A single phenylalanine stands out at this site: an exposed aromatic ring on a helix whose other faces are crowded with arginine and lysine. The target is the ribonuclease P protein component from Caldisericota, a small basic protein that works with the RNA subunit of ribonuclease P in processing transfer RNA. The binder is an antibody Fv, with a heavy chain (HC) and a light chain (LC). Residues are numbered sequentially along each chain, not by an antibody scheme. The structures and binding outcomes described here came from a structure prediction model; none was measured.

The target sequence: MKLWERLSEKEFESVYKNGKKFHGRYILVVVSSTVKKKAGFVASKKIGKSHERNRARRLMREAFLKLEPVLPGNYSFVLIAKDTIKGLKMQDVLNDLEGIIFRFKKGIAATKEAEQQ

The starting design, HC then LC: VH: EVQLQESGPSLVKPSQTLSLTCSVTGDSIRGLILSWIRKFPGNKLEYMGYIDIDGDTDYHPSLKSRISITRDTSKNQYYLQLNSVTTEDTATYYCASNLGKVWGAGTTVTVSS VL: DIVLTQSPATLSVTPGDSVSLSCRASQSTEKALHWYQQKSHESPRLLIKYTSMSLSGIPSRFSGSGSGTDFTLSINSVETEDFGMYFCQQTEGSPNTFGGGTKLEIK

Computed backbone of the complex, before any changes:
């Protein structure tokens, strides 16, 4: 997380409203270029009690840190826990995030090719 | 624990269609990115393509005109179809998931008259 | 297509030697470069993801380094079970591509 700053409340709203949504099994990831190189980790009351929400945010943060080397820095990411995250390990969240980032990067490449035509 | 197993013919005649099945156990394919990779004689690997969780596909450009990757979530299987095969398609075919973390055992397909 | 060139094509070593296998890309792959081992009659086995990320169940003697176009898989103190083929794969560019492999064999 050293190179990624936390989204402010206004920045979070902008990313969520303007960003593209990628659903995994355990997390939802919203990606936008309107804010650059910032991240947010969200667990609503639907996840459970305070300690359950804190754990969900921690799992997502740790998974994000593992993938940081391959994340494009001209975007910001909001990771939103689904209730299916409860009881999981960081590796489960990492696998989910990895698949989402793969699909996100495919979409960037496709958009770039379309713009050049 | 996710496990993959390829099945299909071991011999296909030139100009025919190669059809392979990957049977998946231990998880629903609905949540997996599912790929086919082949290994030619001489140890060259080629990433043929994949089908993602939304059902979208992406194929190697050299195969795009004759390849199809599909899935049946009710059977927990996904499929490779390669049309108009030649002897150059002789290879060991692997199904794989989790971005290369899980592989099937592979099935060798010979294209010969 | 991003071409991955692996060198050497064959590397003959004695168990206990430490070795480095090279993978060079024709275009930057950033850190999206992965390493596989494949022994005779086996499926490929993922050793290292994203240049240097260790995976559960992979011996610590395997490590990866590099970025951009130059990547290295290091094996500290080769064991007899390590002999076989090693492939790099990039997933930054479309299509995904593999290197031609390095055969690690007993001297």
């Amino acid at each position: 997380m050293k190179l990624w700053e936390r989204l402010s409340e206004k920045e979070f709203e902008s990313v969520y409203k303007n960003g593209k949504k990628f659903h995994g099994r355990y997390i939802l990831v919203v990606v936008s270029s309107t804010v650059k190189k910032k991240a947010g980790f969200v667990a609503s009351k639907k996840i459970g009690k305070s300690h359950e929400r804190n754990r969900a945010r921690r799992l997502m943060r740790e998974a994000f840190l593992k993938l940081e080397p391959v994340l494009p820095g001209n975007y910001s990411f909001v990771l939103i826990a689904k209730d299916t995250i409860k009881g999981l390990k960081m590796q489960d969240v990492l696998n989910d995030l990895e698949g989402i980032i793969f699909r996100f990067k495919k979409g960037i490449a496709a958009t770039k090719e379309a713009e050049q035509q | 624990e996710v496990q993959l197993q390829e099945s299909g013919p071991s011999l296909v005649k030139p100009s025919q269609t190669l059809s392979l099945t990957c049977s998946v156990t231990g998880d629903s394919i609905r949540g997996l990115i599912l790929s086919w990779i082949r290994k030619f004689p001489g140890n060259k690997l080629e990433y043929m393509g994949y089908i993602d969780i939304d059902g979208d596909t992406d194929y190697h450009p050299s195969l795009k005109s004759r390849i199809s990757i599909t899935r049946d979530t009710s059977k927990n299987q996904y499929y490779l179809q390669l049309n108009s095969v030649t002897t150059e398609d002789t290879a060991t075919y692997y199904c794989a998931s989790n971005l290369g973390k899980v592989w099937g055992a592979g099935t060798t397909v010979t294209v010969s008259s | 297509d991003i071409v991955l060139t692996q060198s050497p094509a064959t590397l003959s070593v004695t168990p206990g030697d430490s070795v480095s296998l090279s993978c060079r890309a024709s275009q930057s792959t950033e850190k999206a470069l992965h390493w596989y081992q494949q022994k005779s009659h086996e499926s490929p086995r993922l050793l290292i993801k994203y240049t240097s990320m260790s995976l559960s169940g992979i011996p610590s003697r395997f490590s990866g380094s590099g970025s951009g176009t130059d990547f290295t898989l290091s094996i500290n103190s080769v064991e007899t079970e390590d002999f076989g083929m090693y492939f790099c794969q990039q997933t930054e560019g479309s299509p995904n591509t593999f290197g031609g492999g390095t055969k690690l064999e007993i001297k």

That phenylalanine is target Phe102. In the starting design, HC Ile33, HC Tyr50 and HC Leu99 packed against it, forming a greasy center. Charged pairs surrounded them: HC Asp27 with target Arg25, HC Asp54 with target Arg103, LC Glu92 with target Lys105, and both HC Lys101 and LC Lys49 with target Glu98, the main acidic residue of the site. LC Tyr50 also reached Glu98, through a hydrogen bond, while packing on target Leu67 and Val70.

The first variant combined I33E in CDR-H1 of the HC with K49H in the LC framework, beside CDR-L2. It was predicted to bind far worse than the starting design, which remained the best design so far. HC Ile33 had packed on target Gly99 and Phe102, and LC Lys49 had paired with Glu98; the model gave no dependable placement for either replacement. A likely reason is that Glu put a charge where a greasy side chain had met Phe102, while His is a weaker partner for an acid than Lys. The two effects cannot be separated.

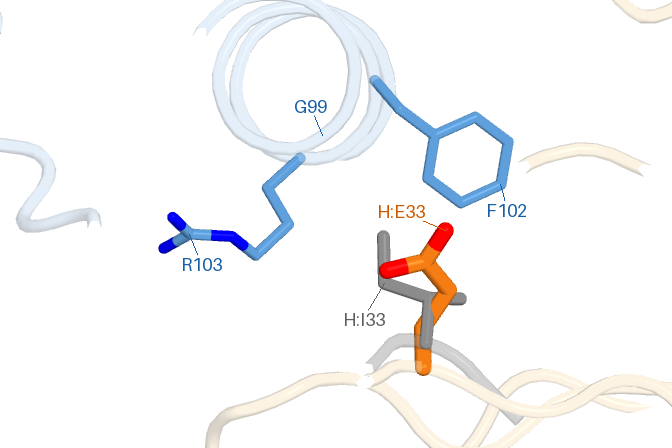
HC I33E laid onto the pose of the earlier design, with the old side chain in gray, the new one in orange, and target Gly99, Phe102 and Arg103 in blue. Here and below, any dashes link polar atoms that lie close in one sampled model; the text counts only contacts that most of the models share.

The next variant carried three substitutions: I53E in CDR-H2 of the HC, and K31R in CDR-L1 and N96D in CDR-L3 of the LC. It ranked lower than the best design so far, which was kept. On paper the contacts looked richer. HC Glu53 still packed on target Arg103 and added a salt bridge to it, LC Asp96 formed a salt bridge with Lys106, and LC Arg31 packed on Pro69 as Lys had. The contacts do not explain the predicted loss, which shows that extra charge pairs alone did not secure a gain.

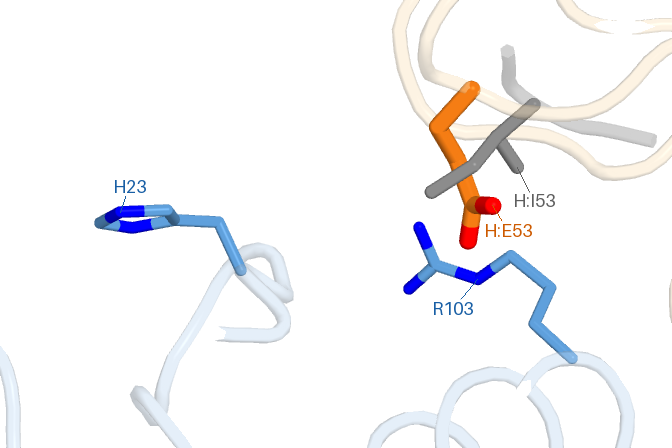
HC I53E, with target His23 and Arg103 drawn.

Y50L, in CDR-L2 of the LC, was then tested alone. The result was a predicted loss, and the substitution was not carried forward. LC Tyr50 had packed on target Leu67, Val70 and Glu98 and hydrogen-bonded to Glu98. Leu50 only grazed those residues and Lys66, and a new contact between LC Met53 and Lys66 did not make up the difference. Leu has neither an aromatic ring nor a hydroxyl group, which probably accounts for the weaker contact.

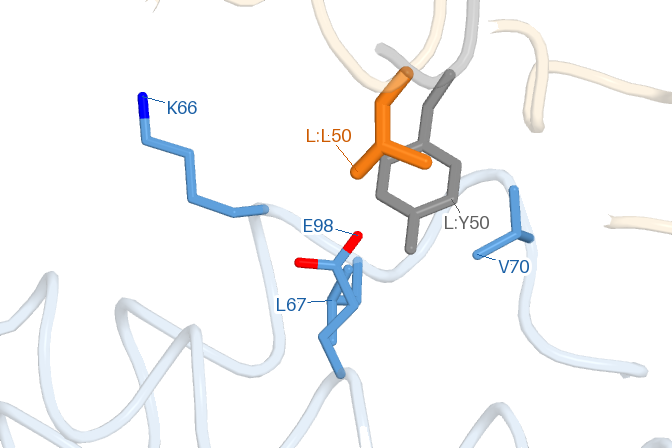
LC Y50L, with target Lys66, Leu67, Val70 and Glu98 drawn.

I33R returned to CDR-H1 of the HC as a single substitution. Predicted affinity was essentially unchanged, so the best design so far stayed in place. Arg33 kept its packing on target Gly99 and gained a salt bridge with Asp96, but the contact with Phe102 was gone. Around it, HC Asp52 and HC Asp56 formed salt bridges with Arg103, while LC Tyr50 lost its hydrogen bond to Glu98. The new charge pairs may have roughly offset what the greasy contact had supplied.

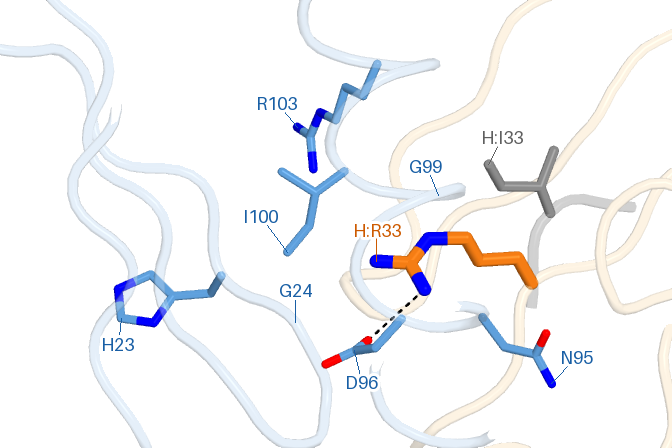
HC I33R, with target His23, Gly24, Asn95, Asp96, Gly99, Ile100 and Arg103 drawn.

Another variant joined G31P in CDR-H1 and Y50W in CDR-H2 of the HC with Y50K in CDR-L2 of the LC. A large loss was predicted, and none of the three was kept. HC Gly31 had only brushed target Arg25, but HC Tyr50 had packed on Phe102 and Lys106, and LC Tyr50 had held Leu67, Val70 and Glu98. No reliable arrangement emerged for the new side chains. Lys could in principle pair with Glu98, but it lacks the ring that had lain on Leu67 and Val70, one possible contributor among three.

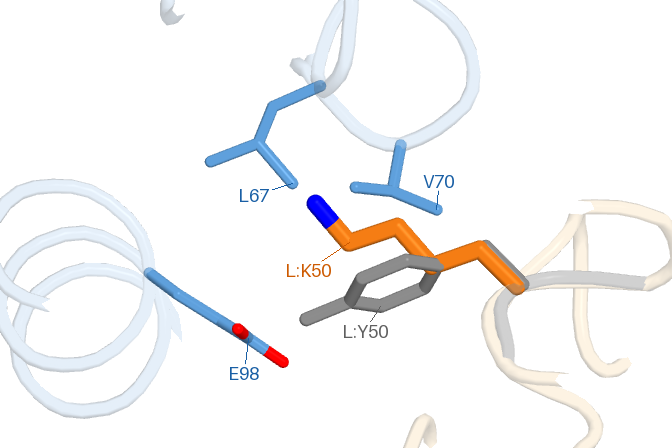
LC Y50K laid onto the pose of the earlier design, with target Leu67, Val70 and Glu98 drawn.

In CDR-H3 of the HC, L99V was made alone. This small trim was expected to reduce affinity greatly, and the best design so far was unchanged. Leu99 had packed on target Glu98 and Phe102; with Val the model no longer settled on a trustworthy pose. Val is also greasy but smaller, so it probably filled less of the space beside Phe102.

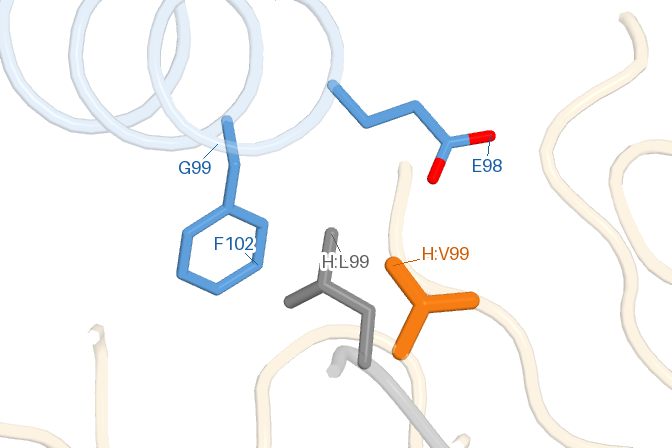
HC L99V, with target Glu98, Gly99 and Phe102 drawn.

D27N, in CDR-H1 of the HC, changed an acid to its neutral amide. The variant ranked lower, and Asp27 was retained. Asp27 had formed a salt bridge with target Arg25; Asn27 still packed on Arg25 and hydrogen-bonded to it, but without a charge of its own. HC Asp52 also lost its packing on Arg103. The loss of charge attraction is the simplest explanation.

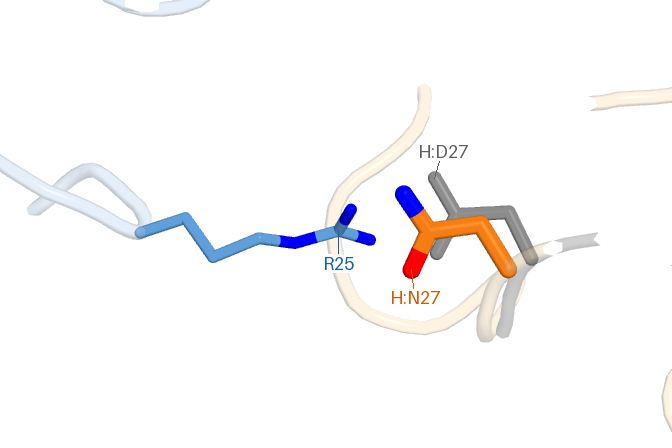
HC D27N, with target Arg25 drawn.

Two arginine-or-lysine substitutions came together next: G31K in CDR-H1 of the HC and Y50R in CDR-L2 of the LC. The variant was predicted to bind far worse, and the best design so far stood. Neither new residue was placed with confidence. HC Lys31 would have brought positive charge near target Arg25, which Gly31 had lightly touched, and LC Arg50 gave up the ring that had packed on Leu67 and Val70. Either change could have hurt, and the pairing hides which mattered more.

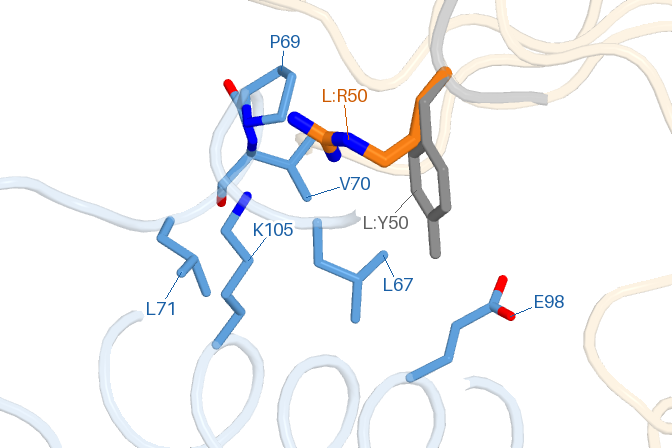
LC Y50R laid onto the pose of the earlier design, with target Leu67, Pro69, Val70, Leu71, Glu98 and Lys105 drawn.

Two larger aromatic side chains followed in the HC, D54F in CDR-H2 and L99Y in CDR-H3. The model predicted a large loss, and neither was carried forward. Asp54 had formed a salt bridge with target Arg103, and Leu99 had packed on Glu98 and Phe102; neither replacement had a dependable position. Phe54 could not keep the charge pair, and Tyr99 may have been too bulky for the space Leu had occupied. The data do not divide the blame.

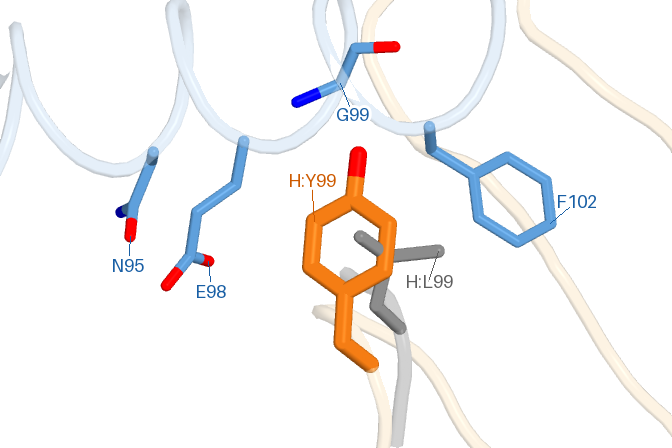
HC L99Y, with target Asn95, Glu98, Gly99 and Phe102 drawn.

D27T in CDR-H1 and L99I in CDR-H3 of the HC were combined with Y50F in CDR-L2 of the LC. This variant ranked far lower than the best design so far, which was retained. Thr27 could not form the salt bridge with target Arg25, and Phe50 kept a ring but not the hydroxyl of Tyr, which had hydrogen-bonded to Glu98. Ile99 matched Leu in size but not in shape. Each change plausibly cost something, though no confident interface remained in which to check.

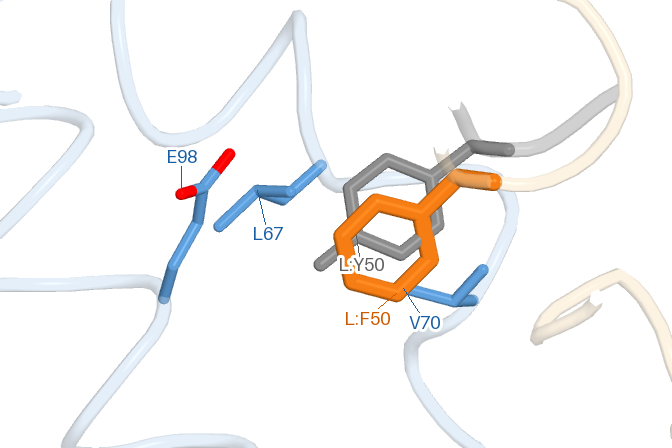
LC Y50F, with target Leu67, Val70 and Glu98 drawn.

A further variant altered only the HC: D27L and G31A in CDR-H1, with L99M in CDR-H3. Affinity was expected to fall sharply, and the best design so far did not change. Once more, the model offered no firm pose for the altered residues. Leu27 removed the negative charge facing target Arg25, which is a probable part of the loss. Met99 was still greasy but longer and more flexible than Leu, and its share, like that of Ala31, is unknown.

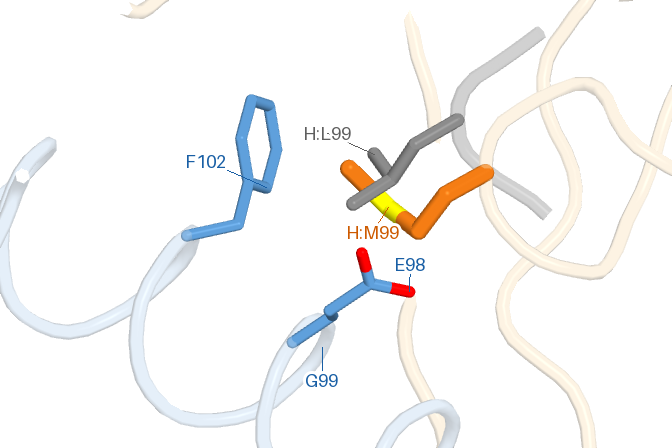
HC L99M, with target Glu98, Gly99 and Phe102 drawn.

Next came D54W in CDR-H2 and K101R in CDR-H3 of the HC, with S94T in CDR-L3 of the LC. A gain was predicted, and all three substitutions were carried forward in a new best design so far. Trp54 exchanged the salt bridge with target Arg103 for packing on Ile100 and Arg103 and a hydrogen bond to the backbone of His23. Arg101 kept the salt bridge with Glu98 but not the hydrogen bond to Asn95, and LC Thr94 had no steady contact. HC Asp52 and HC Asp56 now paired with Arg103, and LC Met53 packed on Lys66, although LC Lys49 lost its salt bridge with Glu98. The broad surface of Trp probably helped, but no variant isolated it.

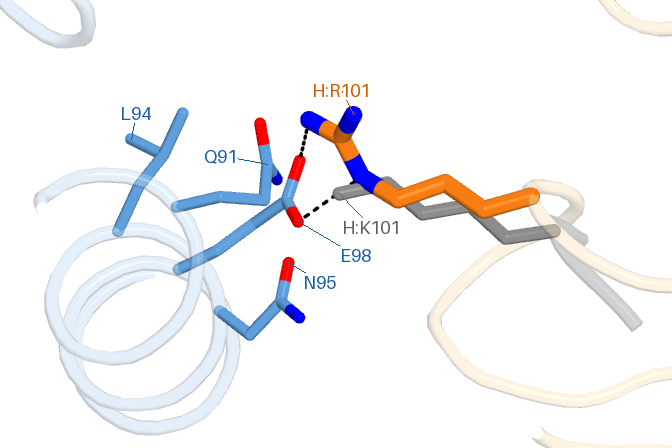
HC K101R, with target Gln91, Leu94, Asn95 and Glu98 drawn.

P95I, in CDR-L3 of the LC, was tested alone on that design. It was predicted to bind better, and Ile95 joined the best design so far. Pro95 had made no steady contact, and Ile95 itself only skimmed target Lys106. The clearer changes lay nearby: the backbones of LC Thr91 and LC Gly93 hydrogen-bonded to Lys106, and LC Thr94 packed on Ala109. Replacing the rigid Pro may have let the loop settle closer to the helix.

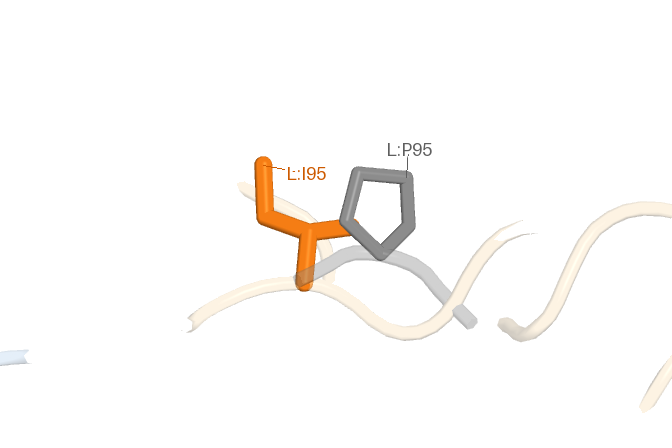
LC P95I, with no target residue close enough to be drawn.

I53Q in CDR-H2 of the HC was then paired with T29A in CDR-L1 of the LC. The variant ranked higher, and both substitutions were carried forward. HC Ile53 had been only lightly in touch with target His23 and Gly24; Gln53 made similarly light contact with Gly99, Ile100 and Arg103. LC position 29 had no steady contact before or after. Nearby, HC Ile33 packed on Phe102 and Arg103, and HC Tyr50 gained a hydrogen bond to Arg103, while HC Asp56 lost its salt bridge there. A polar, uncharged side chain may suit this edge, but the contribution of each substitution is unresolved.

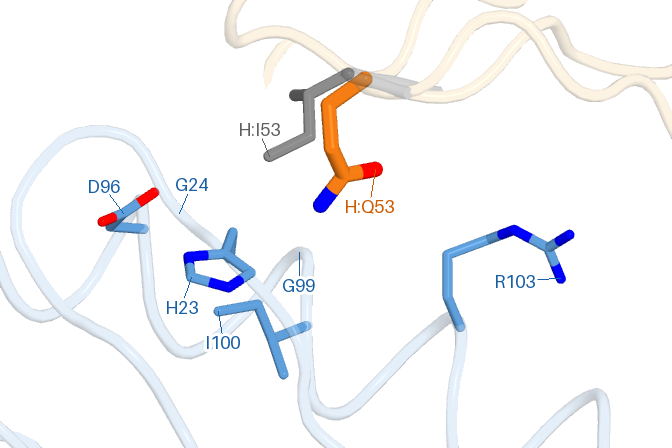
HC I53Q, with target His23, Gly24, Asp96, Gly99, Ile100 and Arg103 drawn.

Y50L and W54Y, both in CDR-H2 of the HC, were joined by N96S in CDR-L3 of the LC. The outcome was a predicted loss, so the best design so far kept its Tyr, Trp and Asn. HC Leu50 still packed on target Phe102 but lost its contacts with Arg103, including the hydrogen bond. HC Tyr54 kept the hydrogen bond to the backbone of His23 and packing on Arg103, but not the packing on Phe22 and Ile100. LC Ser96 lost the hydrogen bond that Asn96 had made to Lys106. New salt bridges from HC Asp56 to Arg103 and HC Asp58 to Lys106 did not compensate. Smaller side chains probably reached less of the surface, though the three effects remain entangled.

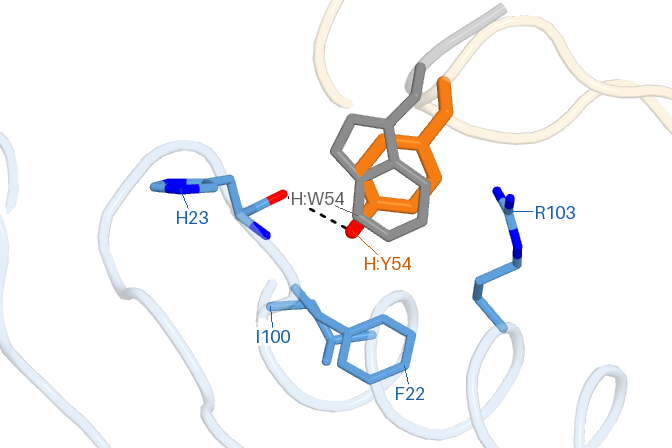
HC W54Y, with target Phe22, His23, Ile100 and Arg103 drawn.

The overall best was therefore the variant that introduced HC Gln53 and LC Ala29 on top of the earlier gains. It was predicted to bind far better than the starting design, with a confident modelled interface.

The final design, HC then LC: VH: EVQLQESGPSLVKPSQTLSLTCSVTGDSIRGLILSWIRKFPGNKLEYMGYIDQWGDTDYHPSLKSRISITRDTSKNQYYLQLNSVTTEDTATYYCASNLGRVWGAGTTVTVSS VL: DIVLTQSPATLSVTPGDSVSLSCRASQSAEKALHWYQQKSHESPRLLIKYTSMSLSGIPSRFSGSGSGTDFTLSINSVETEDFGMYFCQQTEGTINTFGGGTKLEIK

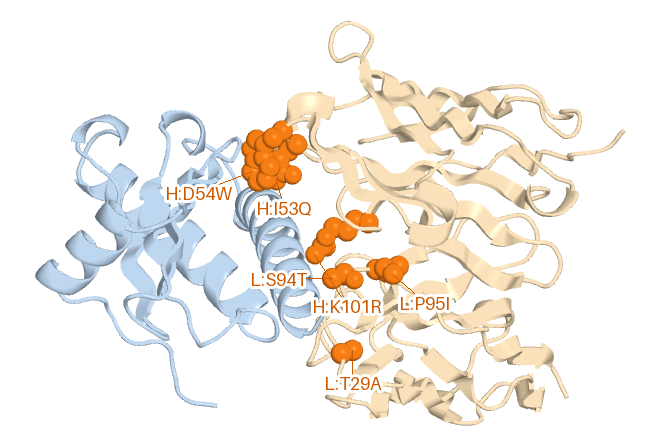
The whole final complex, with the target in pale blue, the binder in pale orange, and the side chains that differ from the start as orange spheres.

Taken together, the predictions favored a greasy center ringed by well-placed polar and charged contacts. Against target Phe102, HC position 99 wanted Leu: Val alone brought a large predicted loss, and Ile, Met and Tyr appeared only in variants that also fared far worse. HC position 33 suited Ile, tolerated Arg, and was better kept free of Glu, though Glu was tested only alongside another change. HC position 50 favored Tyr, which met both Phe102 and Arg103; Trp and Leu there occurred only in losing combinations.

Facing Arg25, HC position 27 favored the negative charge of Asp, since even the close mimic Asn was predicted to be worse. Beside it, Gly31 was best left alone, because Pro, Lys and Ala all came with large losses, none tested singly. At HC position 54, Trp was the favored side chain, spreading over Phe22, Ile100 and Arg103; Phe and Tyr fared poorly, but always in company. HC position 53 leaned toward uncharged Gln over Glu, again with that doubt. Glu98 called for a positive partner, supplied by Lys or Arg at HC position 101.

On the LC, Tyr50 needed both its ring and its hydroxyl, as far as the tests can tell: Leu alone was worse, and Lys, Arg and Phe came in variants that lost heavily. CDR-L3 did best when its backbone could reach Lys106, as it did once Ile replaced Pro95, with Asn96 adding a hydrogen bond and Glu92 pairing with Lys105. The main thing to avoid was trading a fitted contact for charge alone: on this basic surface, new salt bridges often appeared in the model without any predicted gain.